# Shaping a minibinder for a Bradyrhizobium N-acetyltransferase

A lone tryptophan on a strand is the most distinctive residue of this site on the target, an N-acetyltransferase from Bradyrhizobium. The site also takes in neighboring helices and loops.

Target sequence: MTQRRIIYGESADMCRWAAATIGAGGGFSSDAHAIGMEVDGEIVAVTVWNCFETHNCLMSIASDGSKRWMTREFLFRSFAYPYIQLGLPRTTTKSDERNLPSIRLAHHLGYREEGRLRKAAPGGRGDIVFGMLKEECRWIDRRFAEIAAKAEREVQNG

The starting minibinder, 64 residues long, has no reliable predicted placement on the target: MRFERRREPVVEVVARDKDGNVYQPFPPVLLSYKDALIREIREDGFEATASEPVTVPVMVKVRR

Co-folded model of the target and the binder:
């Protein structure tokens, strides 16, 4: 029986795992927050969010190369954090233009290309900038997202 | 609006429909928002329950 678990509260360790896994040599910015997915005691993926702004954050998913992390629960929790908990209208992810697996994953998740950053990647390569709007995200339930938004407005407006 | 890292009590909230289907469609919810969230879930015709709170580090929105 496969044991799957979402890891909260270990953001520093998760960010280090993610940075090492995707080759992000400088690591993530100091505002980074992360969750991990553990399968049978092993970390198989980490989602990192950083560079938080009023309407956006960056989102990165690092994985062990397996497909074990691509569950509805992990994808839900990865997108629910920015869109539901933080209420952001969008997220951004970036991929080295030659990282075809990462580019295919971004498209699979529902990201759309929004631009290219020339020379932003090693070796003079560019990064592709992808974005996703909250209303485009198929990994959250939009009905429940609206319920959460109503509740948050009620508390904030008290 | 800014985001700050704080240690806050949070709960897991579960919704159930009339057919017995179970949904956990929310990330951990700040305890301070729990009652409003449960009320809105119930107004949409679901049952709602919340876990016992645990205090964890979270990023939260703050007013400037």
């Amino acid at each position: 029986m496969t044991q799957r678990r979402i890891i909260y509260g270990e953001s520093a360790d998760m960010c280090r795992w993610a940075a090492a896994t995707i080759g992000a040599g400088g690591g993530f910015s100091s505002d980074a927050h992360a969750i991990g997915m553990e399968v049978d005691g092993e970390i198989v993926a980490v989602t990192v969010w950083n560079c938080f702004e009023t309407h956006n954050c960056l989102m990165s998913i690092a994985s062990d190369g397996s497909k074990r992390w691509m569950t509805r629960e992990f994808l839900f929790r990865s997108f629910a954090y920015p869109y539901i908990q933080l209420g952001l209208p969008r997220t951004t992810t970036k991929s080295d233009e030659r990282n075809l697996p990462s580019i295919r994953l971004a498209h699979h998740l529902g990201y759309r290309e929004e631009g290219r950053l020339r020379k932003a990647a090693p070796g003079g390569r560019g990064d592709i900038v992808f974005g996703m709007l909250k209303e485009e995200c198929r990994w959250i339930d939009r009905r429940f997202a609206e319920i959460a938004a109503k509740a948050e407005r009620e508390v904030q407006n008290g | 609006m800014r985001f700050e890292r704080r240690r806050e009590p949070v709960v897991e909230v579960v919704a159930r429909d009339k057919d017995g289907n179970v949904y956990q469609p929310f990330p951990p919810v700040l305890l301070s928002y729990k009652d409003a969230l449960i009320r809105e879930i119930r107004e949409d015709g679901f049952e709602a329950t919340a876990s016992e709170p645990v205090t964890v580090p979270v990023m939260v929105k703050v007013r400037r």

All structures and binding outcomes here are computed, not measured. Each round mutates the parent sequence, meaning the best design so far, and is compared with it.

## Round 1: p.Glu40Ala

What follows when a glutamate in the binder's helix shrinks to alanine? The variant is predicted to bind better and becomes the parent sequence. It now takes up a definite position, with Ala40 grazing the target's Ile147, Lys150 and Ala151. A small, uncharged side chain may fit more easily against this target helix, though there is no dependable earlier complex to compare.

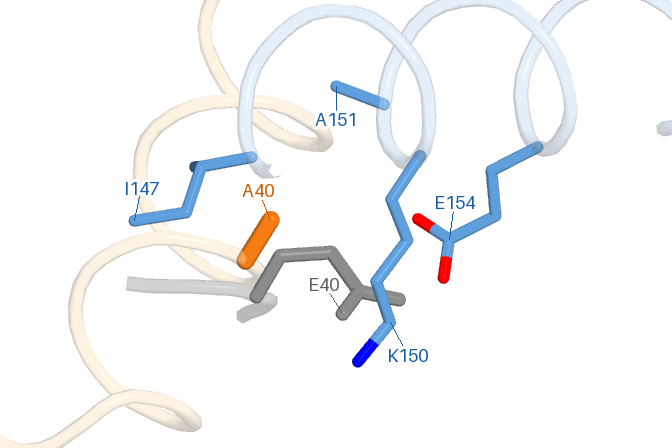
The p.Glu40Ala mutation near target Ile147, Lys150 and Ala151, with the old side chain gray, the new one orange and target residues blue. Here and below, any dashes link polar atoms that lie close in one sampled model; the text counts only contacts that most of the models share.

## Round 2: p.Tyr23His/p.Phe46Ile

How do histidine and isoleucine fare in place of two binder aromatics? The pair scores below the parent sequence and is dropped. Tyr23, on the second strand, and Phe46, in a loop, both rest on target Phe144 beforehand, and Phe46 also meets Arg143. The variant cannot be placed reliably. Broad rings may suit this patch, but neither mutation can be blamed alone.

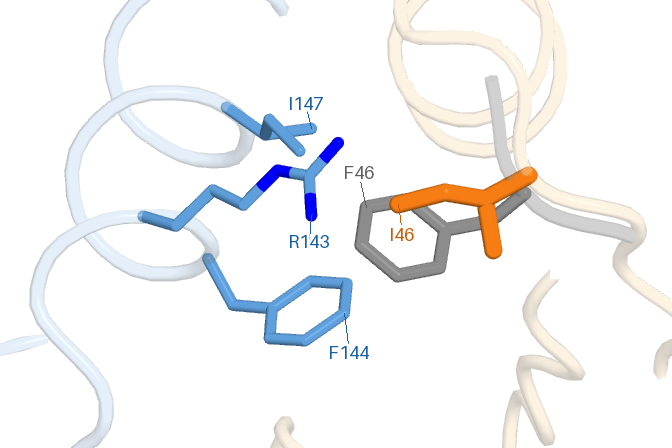
The p.Phe46Ile mutation beside target Arg143, Phe144 and Ile147.

## Round 3: p.Phe26Ile

What does trading a ring for a branched side chain do on the second strand? The mutation is predicted to be harmful and is not kept. Binder Phe26 lies against target Phe144 and Ala148, whereas Ile26 leaves the binder's placement uncertain. In this arrangement, isoleucine may lack the reach to cover that surface.

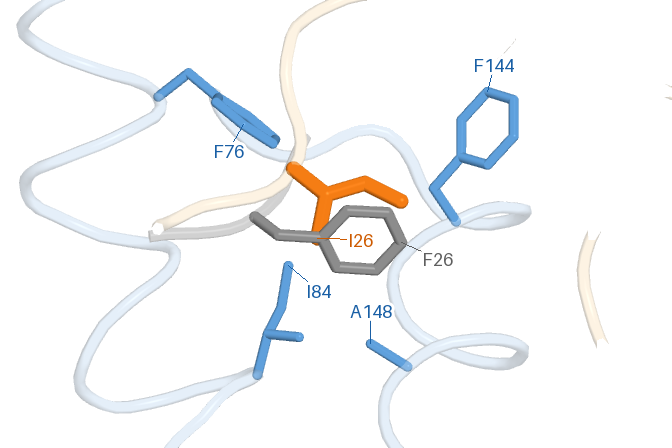
The p.Phe26Ile mutation among target Phe76, Ile84, Phe144 and Ala148.

## Round 4: p.Phe26Met/p.Pro27Lys/p.Glu43Val

What happens when strand, loop and helix change together? The variant is predicted to bind far worse and is discarded. In the parent sequence, Phe26 covers target Phe144 and Ala148, and Pro27 meets Ala80 and Gln85. Binder Glu43 forms a salt bridge with target Lys150, though it lies near the like-charged Glu154. The variant has no trustworthy placement, so the lost ring, loop rigidity and salt bridge are all possible causes.

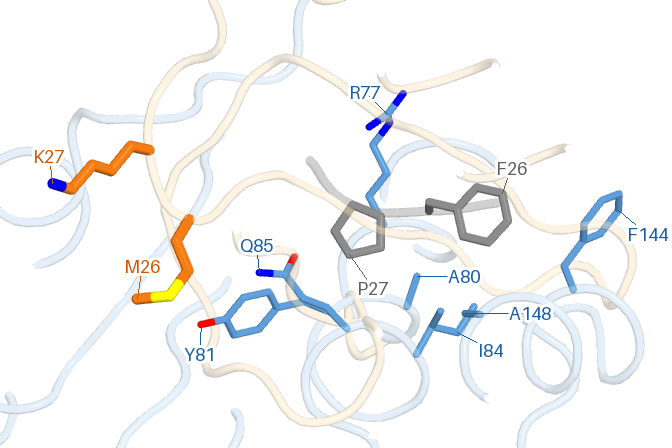
The p.Phe26Met/p.Pro27Lys mutations, laid onto the earlier design's pose, near target Ala80, Gln85, Phe144 and Ala148.

## Round 5: p.Asp44Glu

Does lengthening an acidic side chain in the binder's helix matter? The mutation is predicted to be helpful and is carried forward. Both Asp44 and Glu44 lean on target Ile147, so the contacts do not explain the gain. Glutamate's extra methylene may offer more nonpolar surface while holding the charge farther away.

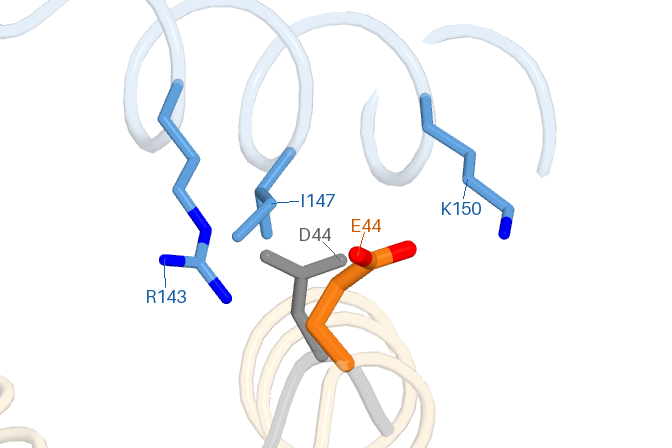
The p.Asp44Glu mutation beside target Arg143, Ile147 and Lys150.

## Round 6: p.Arg5Lys

How does lysine compare with arginine on the first strand? It scores about level with the parent sequence, which stays. Either positive side chain donates a hydrogen bond to the backbone of target Ala32, which may explain the tie. Binder Pro57 loses touch with target Gly9 at no evident cost.

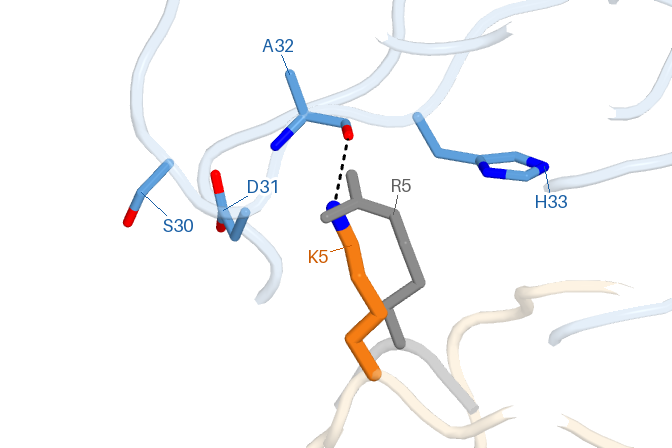
The p.Arg5Lys mutation near target Ser30, Asp31, Ala32 and His33.

## Round 7: p.Pro28Phe

What comes of replacing a loop proline with phenylalanine? The design is predicted to bind far better and becomes the parent sequence. Pro28 reaches only target Tyr8, while Phe28 also reaches Ile35, Tyr81 and the site's tryptophan, Trp49. The large ring probably fills an aromatic, hydrophobic pocket that proline leaves mostly empty.

The binder also appears to shift. Its Phe3 gains contact with target Glu53 and Thr54, and its Glu12 hydrogen-bonds to Tyr8. Meanwhile, binder Pro25, Phe26 and Pro27 leave target Phe144, Ala148 and Ile84, respectively.

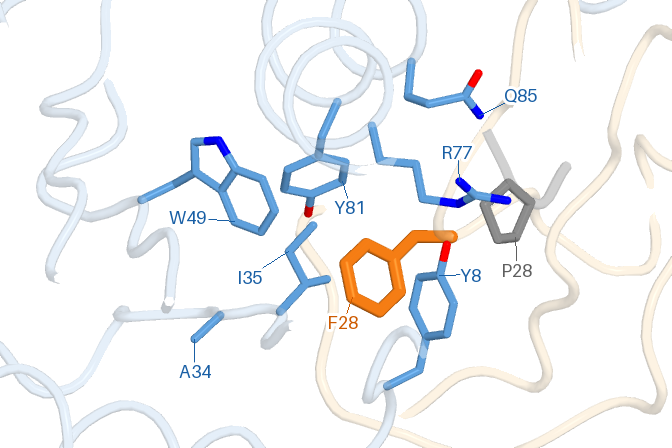
The p.Pro28Phe mutation among target Tyr8, Ile35, Trp49 and Tyr81.

## Round 8: p.Pro25Tyr/p.Phe26Ile

How do two adjacent mutations on the second strand fare? Together they score above the parent sequence, and both are kept. Pro25 touches target Phe76 and Arg77, while Tyr25 lies along Glu73 and Arg77. Ile26 retains target Ile84 but gives up Phe26's contacts with Gln85 and Phe144. Elsewhere, binder Gln24 hydrogen-bonds to the target Phe76 backbone, the binder's Phe28 backbone bonds to Gln85, and its Phe46 reaches Ile147.

Tyrosine generally suits a strand better than proline, but neither mutation is isolated here. Ile26, predicted to be harmful in round 3, may be tolerated now because its surroundings have changed.

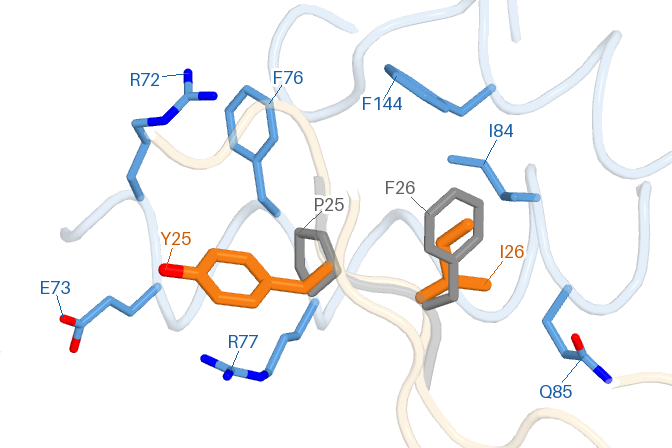
The p.Pro25Tyr/p.Phe26Ile mutations near target Glu73, Phe76, Arg77 and Ile84.

## Round 9: p.Arg5Lys/p.Pro9Ala/p.Tyr23Arg

What is the combined effect of these three strand mutations? Predicted binding is about unchanged, and none is adopted. Lys5 keeps arginine's contact with target Asp31 and adds a hydrogen bond to the Ala32 backbone. Binder position 9 has no lasting target contact either way.

Arg23 stays on target Phe144 and exchanges a backbone hydrogen bond to Arg72 for a salt bridge with Asp141. The nearby positive charge of target Arg143 may offset that gain, as may binder Phe46 leaving Ile147.

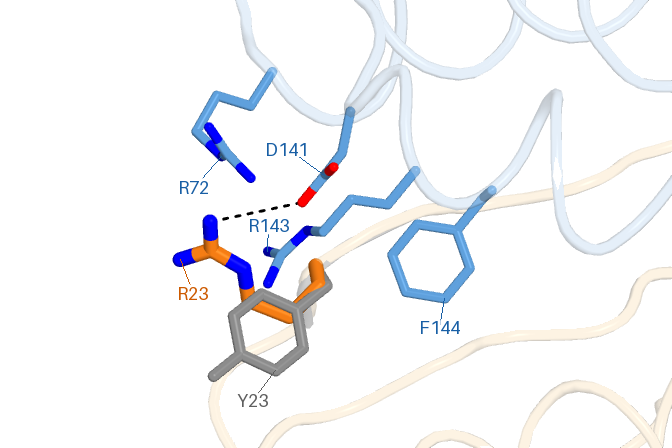
The p.Tyr23Arg mutation among target Arg72, Asp141, Arg143 and Phe144.

## Round 10: p.Tyr23Arg

What does this arginine do alone? It is predicted to be harmless but no real help, so Tyr23 stays. Contact with target Phe144 persists, and a salt bridge with Asp141 again replaces the backbone bond to Arg72. The exchange appears roughly even.

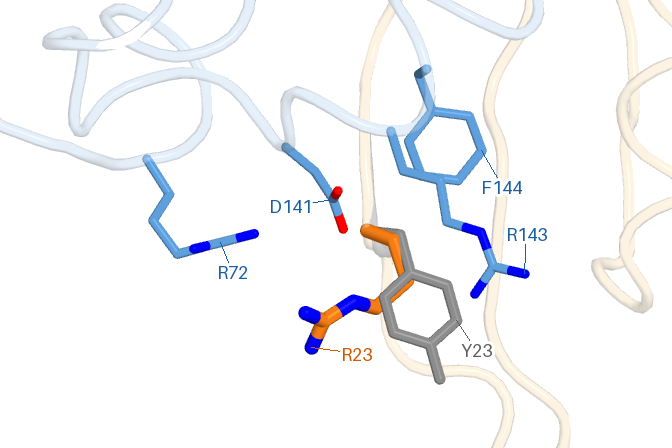
The p.Tyr23Arg mutation beside target Arg72, Asp141 and Phe144.

## Round 11: p.Pro9Ala/p.Tyr23Arg

How does the arginine fare alongside Ala9? The pair scores about the same as the parent sequence and is set aside. Ala9, like proline, makes no sustained target contact. Arg23 holds on to target Phe144 and the backbone bond to Arg72 while adding the Asp141 salt bridge. However, it sits near the positive Arg72 and Arg143, and binder Phe46 leaves target Ile147, so gains and losses may cancel.

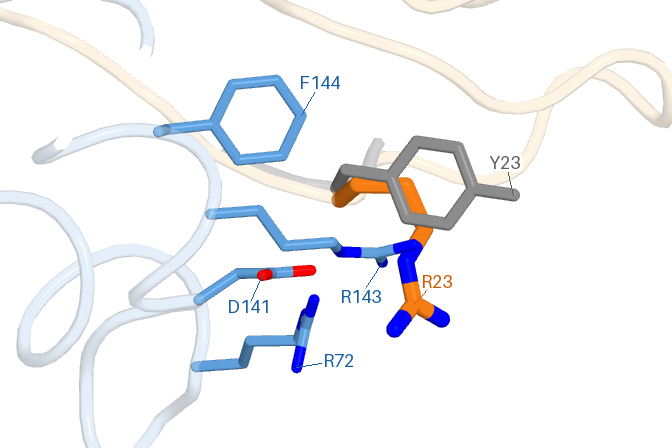
The p.Tyr23Arg mutation near target Arg72, Asp141 and Arg143.

## Round 12: p.Pro9Ala/p.Tyr25Leu/p.Ile41Leu

What results when two leucines accompany Ala9? The variant scores far below the parent sequence and is dropped. Position 9 still has no steady partner. Leu25 adds target Phe76 to tyrosine's Glu73 and Arg77, and Leu41, in the helix, adds Ile147 to isoleucine's Phe144.

Other contacts form too, including binder Val22 with target Phe76. Yet hydrogen bonds involving the backbone disappear between binder Met1, Tyr23 and Gln24 and target Thr54, Arg72 and Phe76, respectively. The extra packing seemingly cannot make up for them.

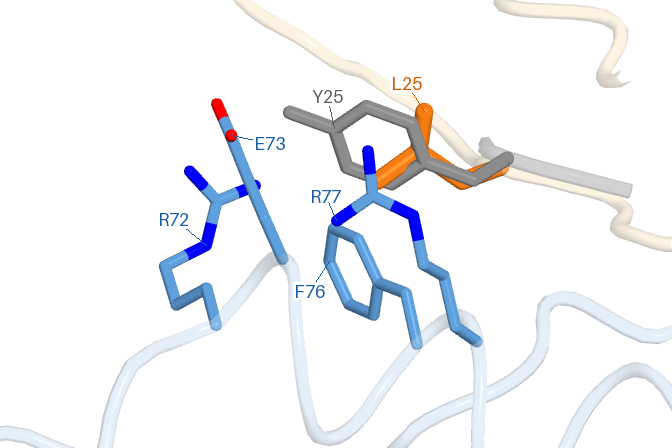
The p.Tyr25Leu mutation beside target Arg72, Glu73, Phe76 and Arg77.

## Round 13: p.Arg5Tyr

How does an aromatic ring behave at binder position 5? The mutation is predicted to be neutral and is not retained. Tyr5 keeps arginine's contact with target Asp31, adds His33 and hydrogen-bonds to the Ala32 backbone. Binder Phe3 trades target Phe52 for Thr54, and binder Arg63 meets Gln156. Positive charge seems dispensable at position 5.

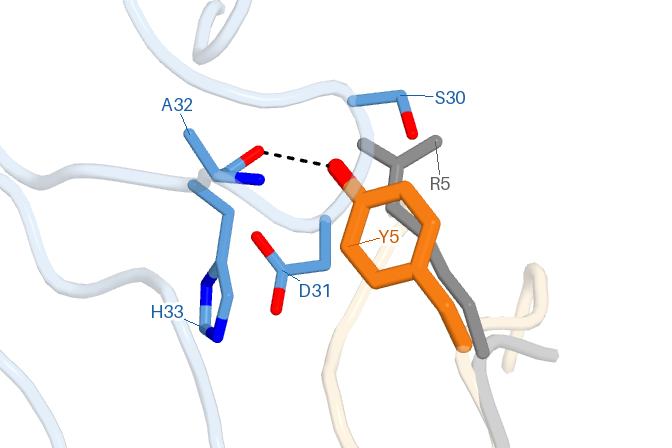
The p.Arg5Tyr mutation near target Asp31, Ala32 and His33.

## Round 14: p.Tyr25Leu

What does Leu25 do by itself? The design is predicted to bind worse, so Tyr25 remains. Leucine again touches target Phe76 as well as Glu73 and Arg77, and binder Tyr23 and Gln24 again lose their hydrogen bonds to Arg72 and Phe76. Binder Phe46 also leaves Arg143. New bonds from binder Arg5 and Tyr23 to target Ala32 and Asp141 apparently fail to compensate.

Tyrosine may hold the strand in a more favorable position. The larger drop in round 12 hints at an added cost from Leu41, which is never tested alone.

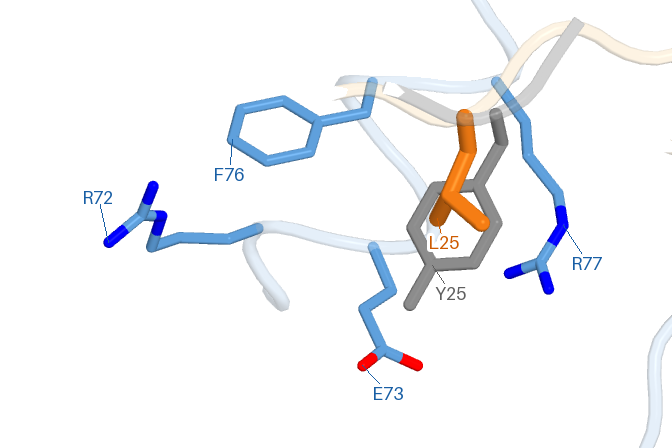
The p.Tyr25Leu mutation among target Glu73, Phe76 and Arg77.

## Round 15: p.Arg5Lys/p.Tyr33Ala/p.Glu47Ile

What happens when Lys5 joins mutations in the helix and third strand? The trio is predicted to be helpful and enters the parent sequence. Where Arg5 rests on target Asp31, Lys5 hydrogen-bonds to the backbones of Ser30 and Ala32. Ala33 gives up tyrosine's contact with target Val155, and neither Glu47 nor Ile47 engages the target steadily. Binder Val58 gains target Tyr81.

Lys5 brings no clear gain in earlier rounds, and the contacts leave the credit unsettled. Alanine favors helices and isoleucine favors strands, so a steadier binder fold is one possibility.

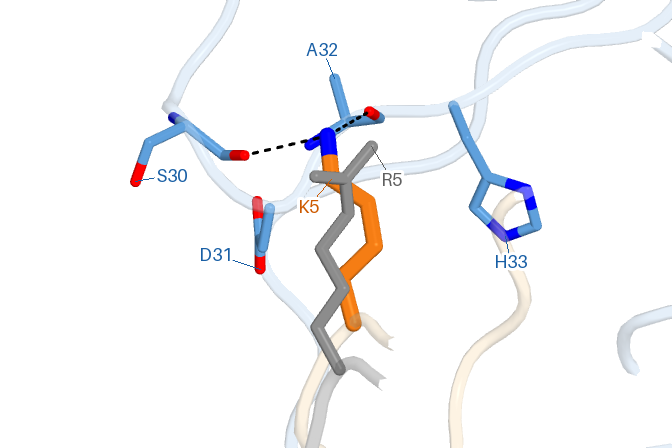
The p.Arg5Lys mutation beside target Ser30, Asp31 and Ala32.

## Round 16: p.Pro57Thr/p.Val58Phe

How does the fourth strand respond to threonine and phenylalanine? The variant scores below the parent sequence and is not kept. Pro57's backbone hydrogen-bonds to target His33, while Thr57 only brushes Ser11 and His33. Val58 sits on target Tyr81, but Phe58 meets His33 instead.

Binder Val56 and Met59 gain contacts, while binder Phe3, Lys5 and Pro27 lose theirs with target Leu88, Ala32 and Arg77. The strand may be displaced, and either mutation could be responsible.

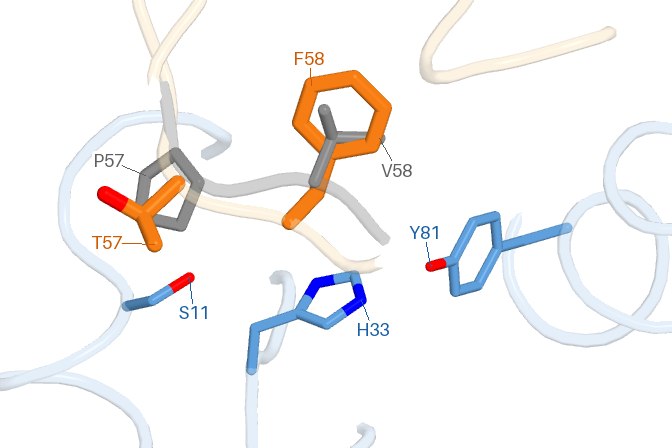
The p.Pro57Thr/p.Val58Phe mutations near target Ser11, His33 and Tyr81.

## The resulting design and what the target wants

The best design comes from round 15 and carries p.Arg5Lys/p.Pro25Tyr/p.Phe26Ile/p.Pro28Phe/p.Tyr33Ala/p.Glu40Ala/p.Asp44Glu/p.Glu47Ile. It is predicted to bind far better than the start, with a confidently modelled interface.

Final sequence: MRFEKRREPVVEVVARDKDGNVYQYIPFVLLSAKDALIRAIREEGFIATASEPVTVPVMVKVRR

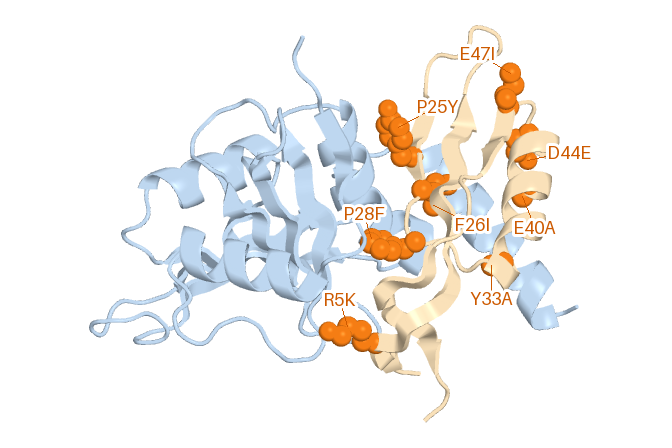
The whole final complex, with the target pale blue, the binder pale orange and side chains that differ from the start as orange spheres.

Above all, the predictions favor an aromatic ring at binder position 28, set among target Tyr8, His33, Ile35, Trp49 and Tyr81. On the adjoining strand, they prefer tyrosine to leucine at 25, against target Glu73, Phe76 and Arg77, with the hydrogen bonds of binder residues 23 and 24 intact.

Along the target helix bearing Phe144 and Ile147, they favor a small binder residue at 40 and glutamate over aspartate at 44, while binder Tyr23, Ile41 and Phe46 supply nonpolar cover. Binder position 23 also accepts arginine, and position 5 accepts arginine, lysine or tyrosine, all able to donate hydrogen bonds.

The predictions argue against shrinking binder Tyr23 and Phe46 together, replacing Pro27 and Glu43 along with residue 26, or exchanging Pro57 and Val58 for threonine and phenylalanine. They also disfavor extra packing that comes at the expense of hydrogen bonds involving the backbone.